# Mutating a minibinder against a cytoplasmic protein from Actinomycetota

The target was a cytoplasmic protein from Actinomycetota, possibly a single domain of it.

Target sequence: MATAKKMAHVVQDEQALADVTKRLRRAEGQIGGILRMLDEGRSCEDVVMQLAAVSKAIDKAAFSLITAGLRECITEGKNNADDVAQQLQRLFMTMV

Starting binder sequence: MNKEKAKEVFEELFDLHHKAFPSLANDEEAEIVKKAALEAIEKSETVDEAVDYLREKSKNYDLPKGFAMAMLIIKYGLEDLLD

A model of the two together, with the target as the first chain:
Amino acid sequence: MATAKKMAHVVQDEQALADVTKRLRRAEGQIGGILRMLDEGRSCEDVVMQLAAVSKAIDKAAFSLITAGLRECITEGKNNADDVAQQLQRLFMTMV
Amino acid sequence: MNKEKAKEVFEELFDLHHKAFPSLANDEEAEIVKKAALEAIEKSETVDEAVDYLREKSKNYDLPKGFAMAMLIIKYGLEDLLD
């Protein structure tokens, strides 16, 4: 966040947003399933495996959203690309 | 698994991310990372194998951010192509 100016990017690519939304809705359903497994007394191993699947789905959604934002930044924004790229860099590195 | 498509998609994503994050690697360093990642894709049957291969290869270099970028692209960008 250089020079006290707040730079935020809102992804405009409707297809990319739809894909991210679809991944997040799938993850939401998986979380609901996990809650039911806990209510049913399913094994710790079964629950942990499903939690791992949810975590992976969320990470893929985040990767897709960050990638879409980078593509728009590069396509649109030679004027401010470095500032937006720095914000996305911080988000990208939280996934490592 | 289609390794030729996986390598094509990796190059597209890597070039996009490197252009957006030029501070992660200069051009020469980026080519080192890209070449290692393409080798990992060629020699592996799953994304997990390719990431493990690339992690071992990265120990030969002091390019932790570039290799981390490549490993993330393989893990999340190529799953449907390698597995």

All structures and binding outcomes described here were predicted by computation, and none was measured.

## Design 1: L13N and E79L

The starting binder was the first template, the design to beat. Its L13, in helix 1, touched target F63, and its E79, in helix 4, formed salt bridges with target K56 and K60. With L13N and E79L, the design ranked lower and was discarded. The model could not place it reliably, leaving the cause unclear, although asparagine is a poor chemical match for an aromatic surface.

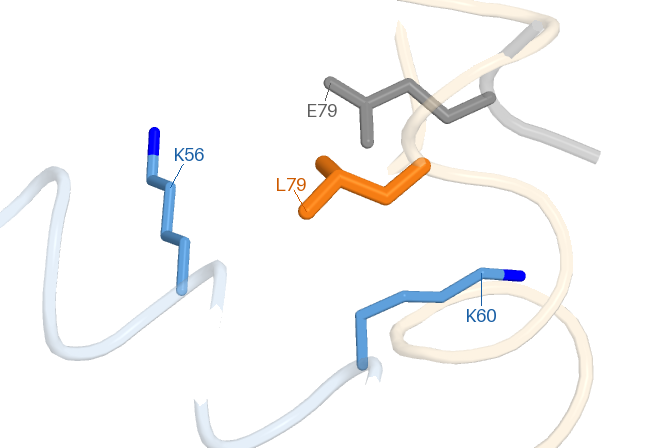
E79L near target K56 and K60, with the old side chain in gray, the new one in orange and target residues in blue. The close-ups each come from a single predicted structure, whose polar contacts are dashed; the description keeps to bonds found in a majority of the models.

## Design 2: H17F and E79Y

Binder H17, in helix 1, hydrogen-bonded to target T67 and touched L70 and F92. H17F was paired with E79Y, at the position facing the target lysines. Computed binding went up sharply, making this the template. F17 contacted target F63, T67, L70 and F92, while Y79 lay against K60. Binder S23 gained a hydrogen bond to target Q89, and binder D80 a salt bridge to target R23. Better filling of a hydrophobic patch by F17 was plausible, but neither mutation was tested alone.

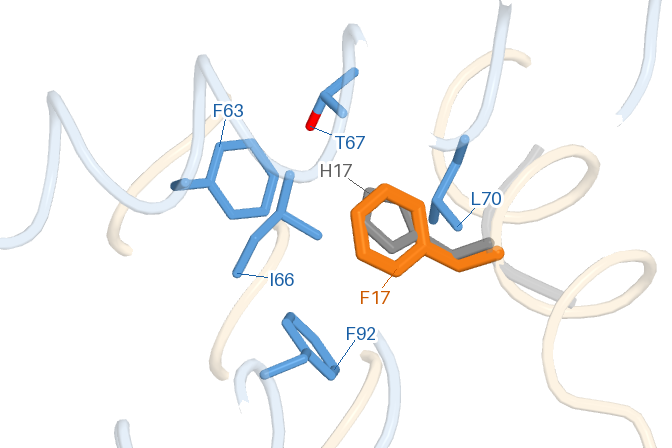
H17F among target F63, I66, T67, L70 and F92.

## Design 3: L24H

Binder L24, in the loop after helix 1, rested against target Q89 and M93. L24H was predicted to destabilize the complex greatly and was rejected. Histidine found no lasting contact, and the binder lost S23's hydrogen bond to target Q89 and M69's contact with target F92. Leucine probably anchored the loop in a way the more polar ring could not.

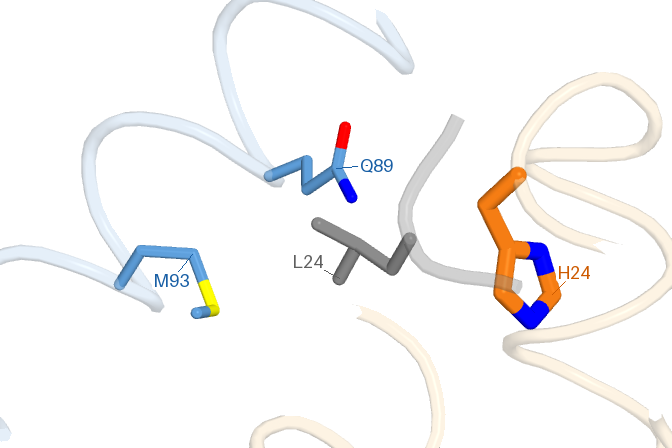
L24H beside target Q89 and M93.

## Design 4: F21L and I73V

F21L changed a loop residue that touched target L70, L88, Q89 and F92, while I73V shortened a helix 4 residue touching F63. The predicted effect was negative, so the template stayed. L21 contacted only target A85, and V73 merely grazed F63. Binder A20 gained target I74, but binder L72 lost target M95. The smaller side chains probably left the hydrophobic surface underfilled.

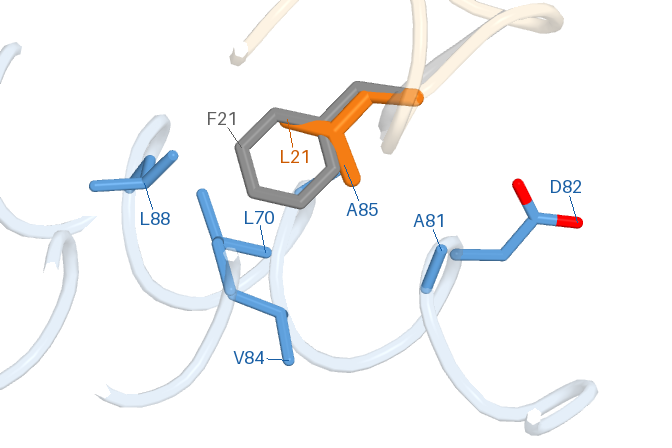
F21L near target L70, A85 and L88, with the old binder laid onto the new pose.

## Design 5: D48A and I73L

Binder D48, in helix 3, had no regular partner on the target, whereas I73 touched target F63. Carrying D48A and I73L, the design ranked much lower and was dropped. A48 stayed off the interface and L73 still met F63, yet binder F17 lost target T67, and binder F21 lost target L88 and F92. Either mutation might have shifted how the binder sat.

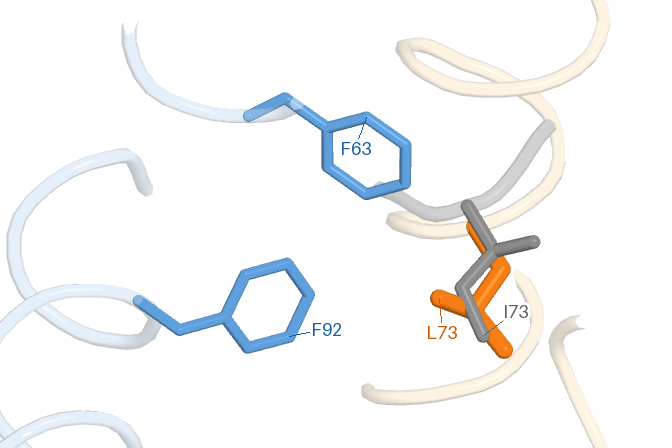
I73L beside target F63 and F92.

## Design 6: S23L and L72I

S23L replaced the loop serine bonded to target Q89, and L72I altered a helix 4 residue touching target F92, M95 and V96. By the model, this design was less likely to bind, and it was set aside. L23 had no persistent contact. I72 kept target F92 and V96 but exchanged M95 for F63 and M93. A new hydrogen bond from binder Y79 to target R23 apparently did not offset the lost serine bond or the altered packing.

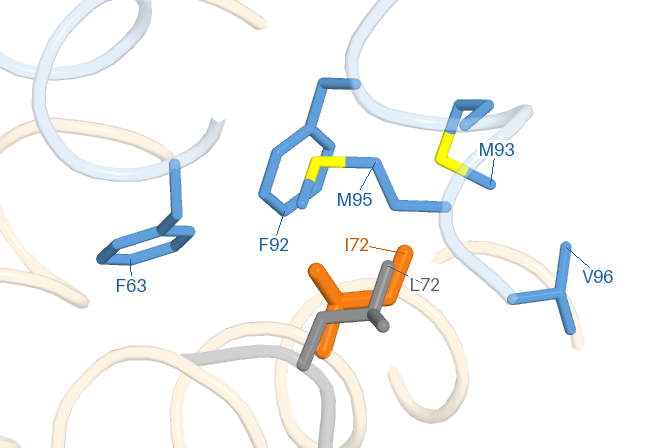
L72I among target F63, F92, M93, M95 and V96.

## Design 7: F17Y and I73R

Binder F17 touched target F63, T67, L70 and F92, and binder I73 also touched F63. F17Y and I73R together sent computed binding far down, and the template was retained. Y17 hydrogen-bonded to T67 but lost F63, which R73 still reached. Binder F21 lost target L88 and F92, and S23's hydrogen bond disappeared. Placing a charge against the hydrophobic patch may have been costly.

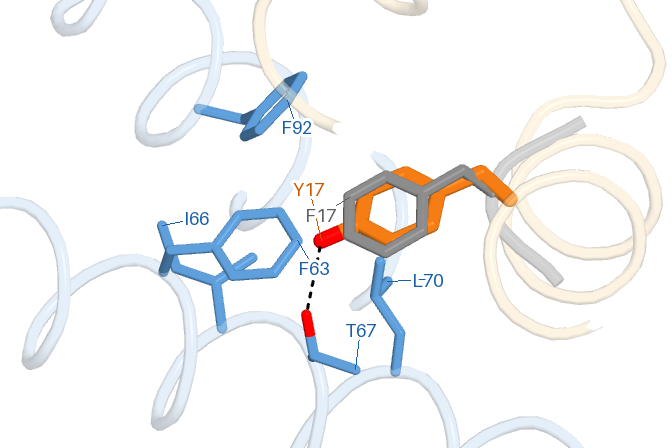
F17Y with target F63, I66, T67, L70 and F92.

## Design 8: D48Q and G77V

D48Q changed the binder's off-interface aspartate, and G77V enlarged a helix 4 glycine that only brushed target F63. The predicted effect was strongly negative, and neither was kept. No dependable pose emerged. Branched valine may have crowded a space suited to glycine, though an effect of position 48 could not be excluded.

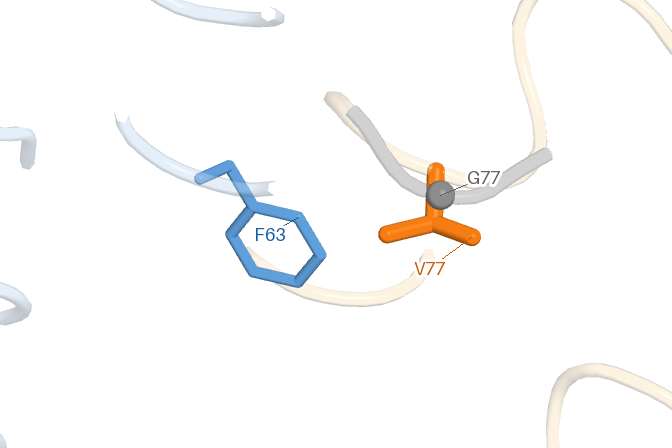
G77V next to target F63.

## Design 9: L13Y

Binder L13 lay against target F63. With L13Y alone, the design ranked far below the template and was discarded. Tyrosine touched both F63 and T67, but binder F21 lost target L88 and F92 while picking up A85, and S23 lost its bond to target Q89. The larger ring probably displaced the binder enough to loosen the loop.

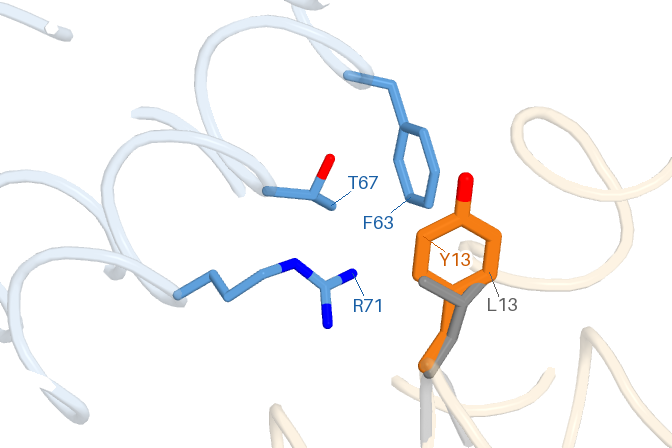
L13Y near target F63, T67 and R71.

## Design 10: F17Y

F17Y was now made alone, at the residue touching target F63, T67, L70 and F92. It was predicted to stabilize the complex and became the template. Y17 kept those contacts, added I66 and hydrogen-bonded to T67, while binder Y79 gained a hydrogen bond to target R23. Tyrosine seemed to combine phenylalanine's packing with the polar bond histidine had offered. This also implicated I73R in the decline of design 7.

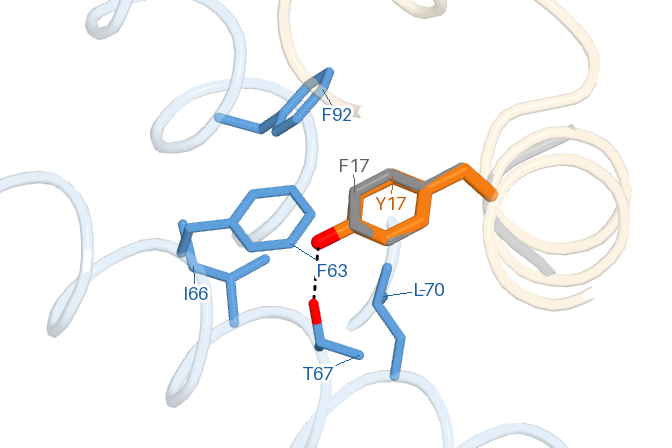
F17Y amid target F63, I66, T67, L70 and F92.

## Design 11: L13W and A20M

L13W and A20M enlarged two helix 1 residues, the first touching target F63 and the second L70 and I74. Computed binding fell steeply, so the template stood. W13 reached F63 and T67, and M20 kept alanine's partners. However, binder L16, K19 and I73 lost target R71, I74 and F63, respectively. The added bulk may have propped the surfaces apart.

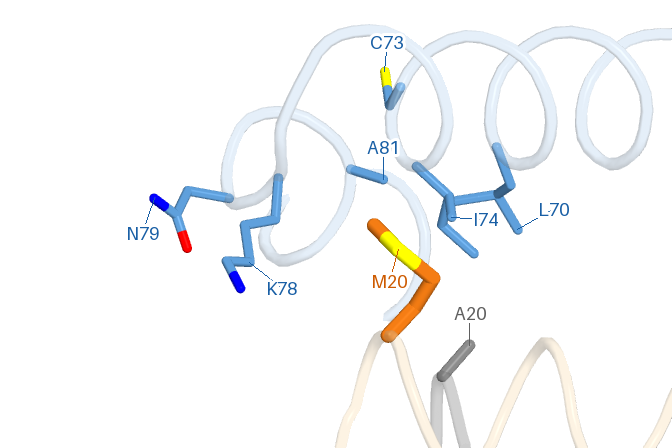
A20M near target L70, C73 and I74.

## Design 12: A20D and S23T

Binder A20 faced target L70 and I74, and binder S23 bonded to target Q89. A20D with S23T made the design much less likely to bind, by the model, and both were rejected. Its placement was too uncertain to assign contacts. Burying a carboxylate against hydrophobic residues was a likely penalty, but threonine's share was unknown.

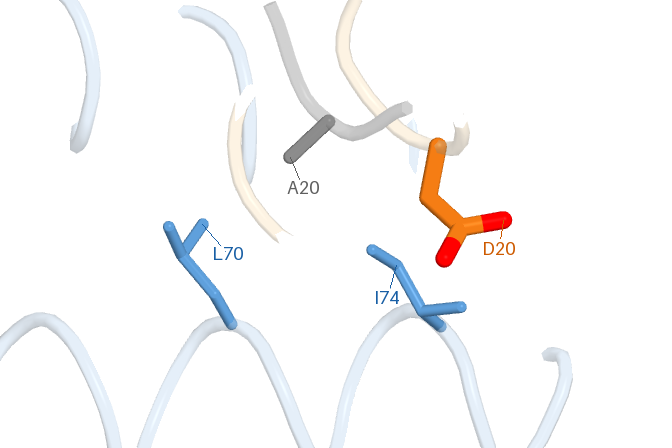
A20D beside target L70 and I74, with the variant laid onto the earlier design's pose.

## Design 13: Y17F and Y76N

Y17F removed the hydroxyl bonded to target T67. Y76N replaced a helix 4 tyrosine that hydrogen-bonded to target D59 and touched K60, F63 and M95. The design ranked far lower and was dropped. F17 lost I66 and the hydrogen bond, N76 retained only F63, and binder L24 left target Q89 and M93. Reversing design 10 probably hurt, as did asparagine's shorter reach.

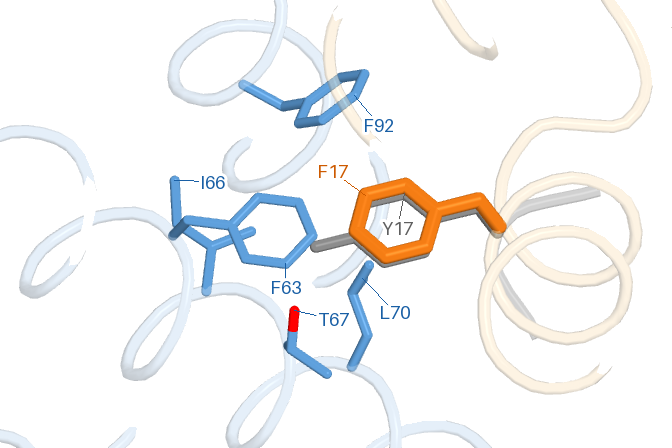
Y17F among target F63, I66, T67, L70 and F92.

## Design 14: F21M and Y76K

Binder F21 contacted target L70, L88, Q89 and F92, while binder Y76 spanned target D59, K60, F63 and M95. F21M and Y76K were predicted to destabilize the complex severely, leaving the template unchanged. K76 formed a salt bridge with D59 and a hydrogen bond to the M95 backbone, but M21 touched only A85 and Q89. Binder S23 and L24 also lost target Q89. The new polar bonds apparently could not replace the aromatic packing.

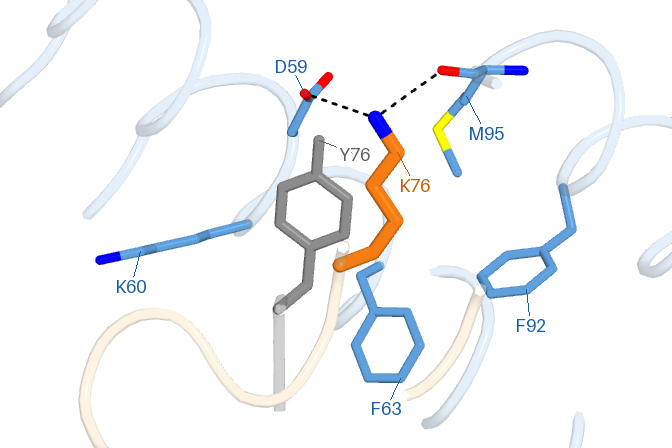
Y76K with target D59, K60, F63, F92 and M95.

## Design 15: K7L and Y79S

Binder K7, in helix 1, made no sustained target contact, whereas Y79 hydrogen-bonded to target R23 and leaned on K60. With K7L and Y79S, computed binding went up, and this became the template. S79 hydrogen-bonded to K60, while L7 remained off the interface. A small polar residue may have suited this charged edge, or leucine may have steadied the binder's own fold.

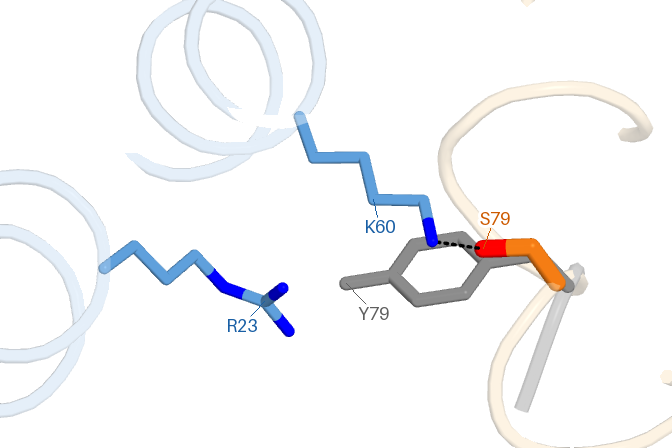
Y79S near target R23 and K60.

## Design 16: V51I and L72K

V51I changed a helix 3 residue away from the target, and L72K replaced the leucine touching target F92, M95 and V96. The predicted effect was about neutral, so the template was kept. K72 touched F92 and M93 and hydrogen-bonded to the M95 backbone, while binder K75 bonded to the backbone of target V96. These gains may have balanced the loss of I73's contact with target F63 and Y76's bond to target D59.

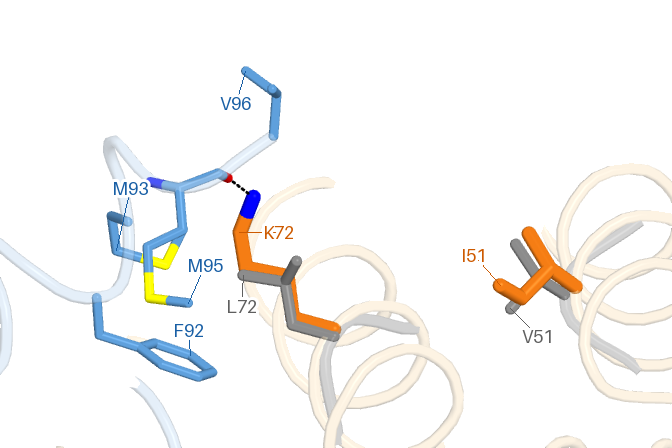
L72K and V51I, shown with target F92, M93, M95 and V96.

## Design 17: L72Y and Y76F

L72Y put a ring where leucine met target F92, M95 and V96, and Y76F removed the hydroxyl bonded to target D59. The design ranked lower and was set aside. Y72 exchanged V96 for F63, and F76 touched only D59 and F63, without a hydrogen bond. Design 16 had tolerated losing that bond, so altered packing or the lack of compensating bonds may have mattered here.

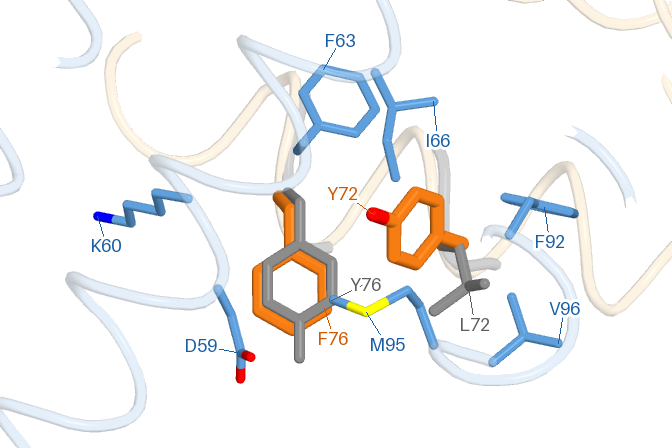
Y76F and L72Y with target D59, K60, F63, I66, F92, M95 and V96.

## Design 18: L16W and Y17F

Binder L16, in helix 1, touched target L70, R71 and I74, next to Y17 and its bond to target T67. L16W with Y17F drove computed binding far down, and neither was adopted. W16 contacted only I74 and T75, F17 lost I66 and T67, and the salt bridge from binder E12 to target R71 broke. Tryptophan probably fitted poorly, compounding the loss of the hydroxyl.

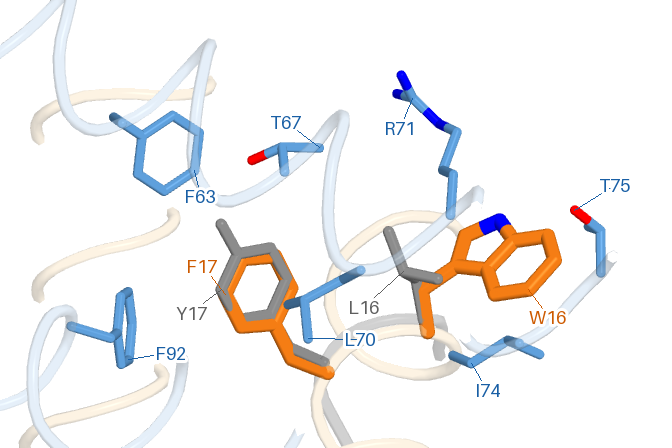
Y17F and L16W with target F63, T67, L70, R71, I74, T75 and F92.

## Design 19: L24K

L24K placed a charge at the loop position touching target Q89 and M93. The model judged the design far less likely to bind, and it was rejected. K24 held no lasting contact, and binder L16, Y17 and F21 lost target L70, I66 and L88, respectively. As with L24H, removing a hydrophobic anchor seemed to disturb packing well beyond the mutation.

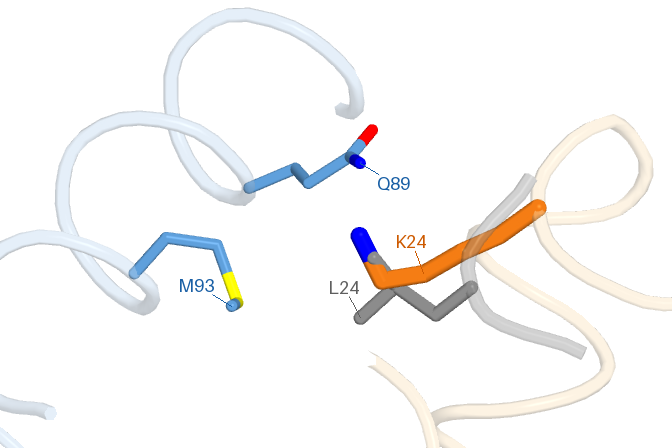
L24K beside target Q89 and M93.

## The final design

Design 15 was the best overall. Carrying K7L, H17Y and E79S, it ranked far higher than the start and had a confidently predicted interface.

Final binder sequence: MNKEKALEVFEELFDLYHKAFPSLANDEEAEIVKKAALEAIEKSETVDEAVDYLREKSKNYDLPKGFAMAMLIIKYGLSDLLD

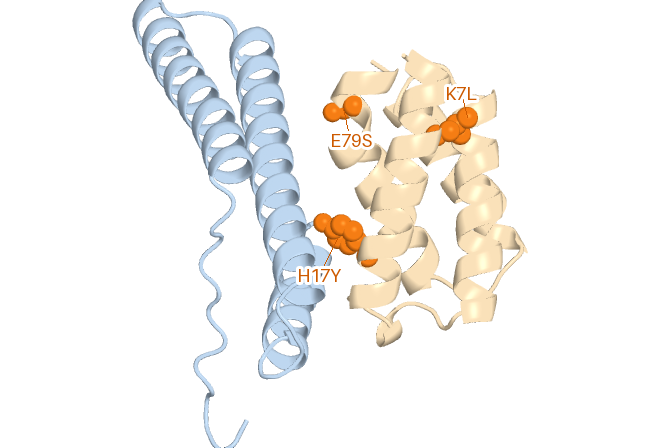
The whole final complex, with the target in pale blue, the binder in pale orange and side chains that differ from the start as orange spheres.

## What the target wants from a binder

The predictions favored close coverage of the target's hydrophobic surface around F63, L70 and F92. The clearest preferences, from single mutations, were for tyrosine at binder position 17, packing there while bonding to target T67; leucine at 24, against target M93; and leucine rather than tyrosine at 13.

Paired mutations gave weaker support for keeping the binder's aromatic F21 and Y76, aliphatic L16 and I73, and small A20 and G77. Position 72 accommodated leucine or, alongside V51I, lysine. Around the rim, the favored design placed polar binder residues E12, S23, S79 and D80 against target R71, Q89, K60 and R23, respectively.

The predictions argued against bulky rings at binder positions 13 and 16, charges at 20, 24 and 73, and replacing the rings at 21 and 76. A new local contact was seldom enough when packing elsewhere was lost.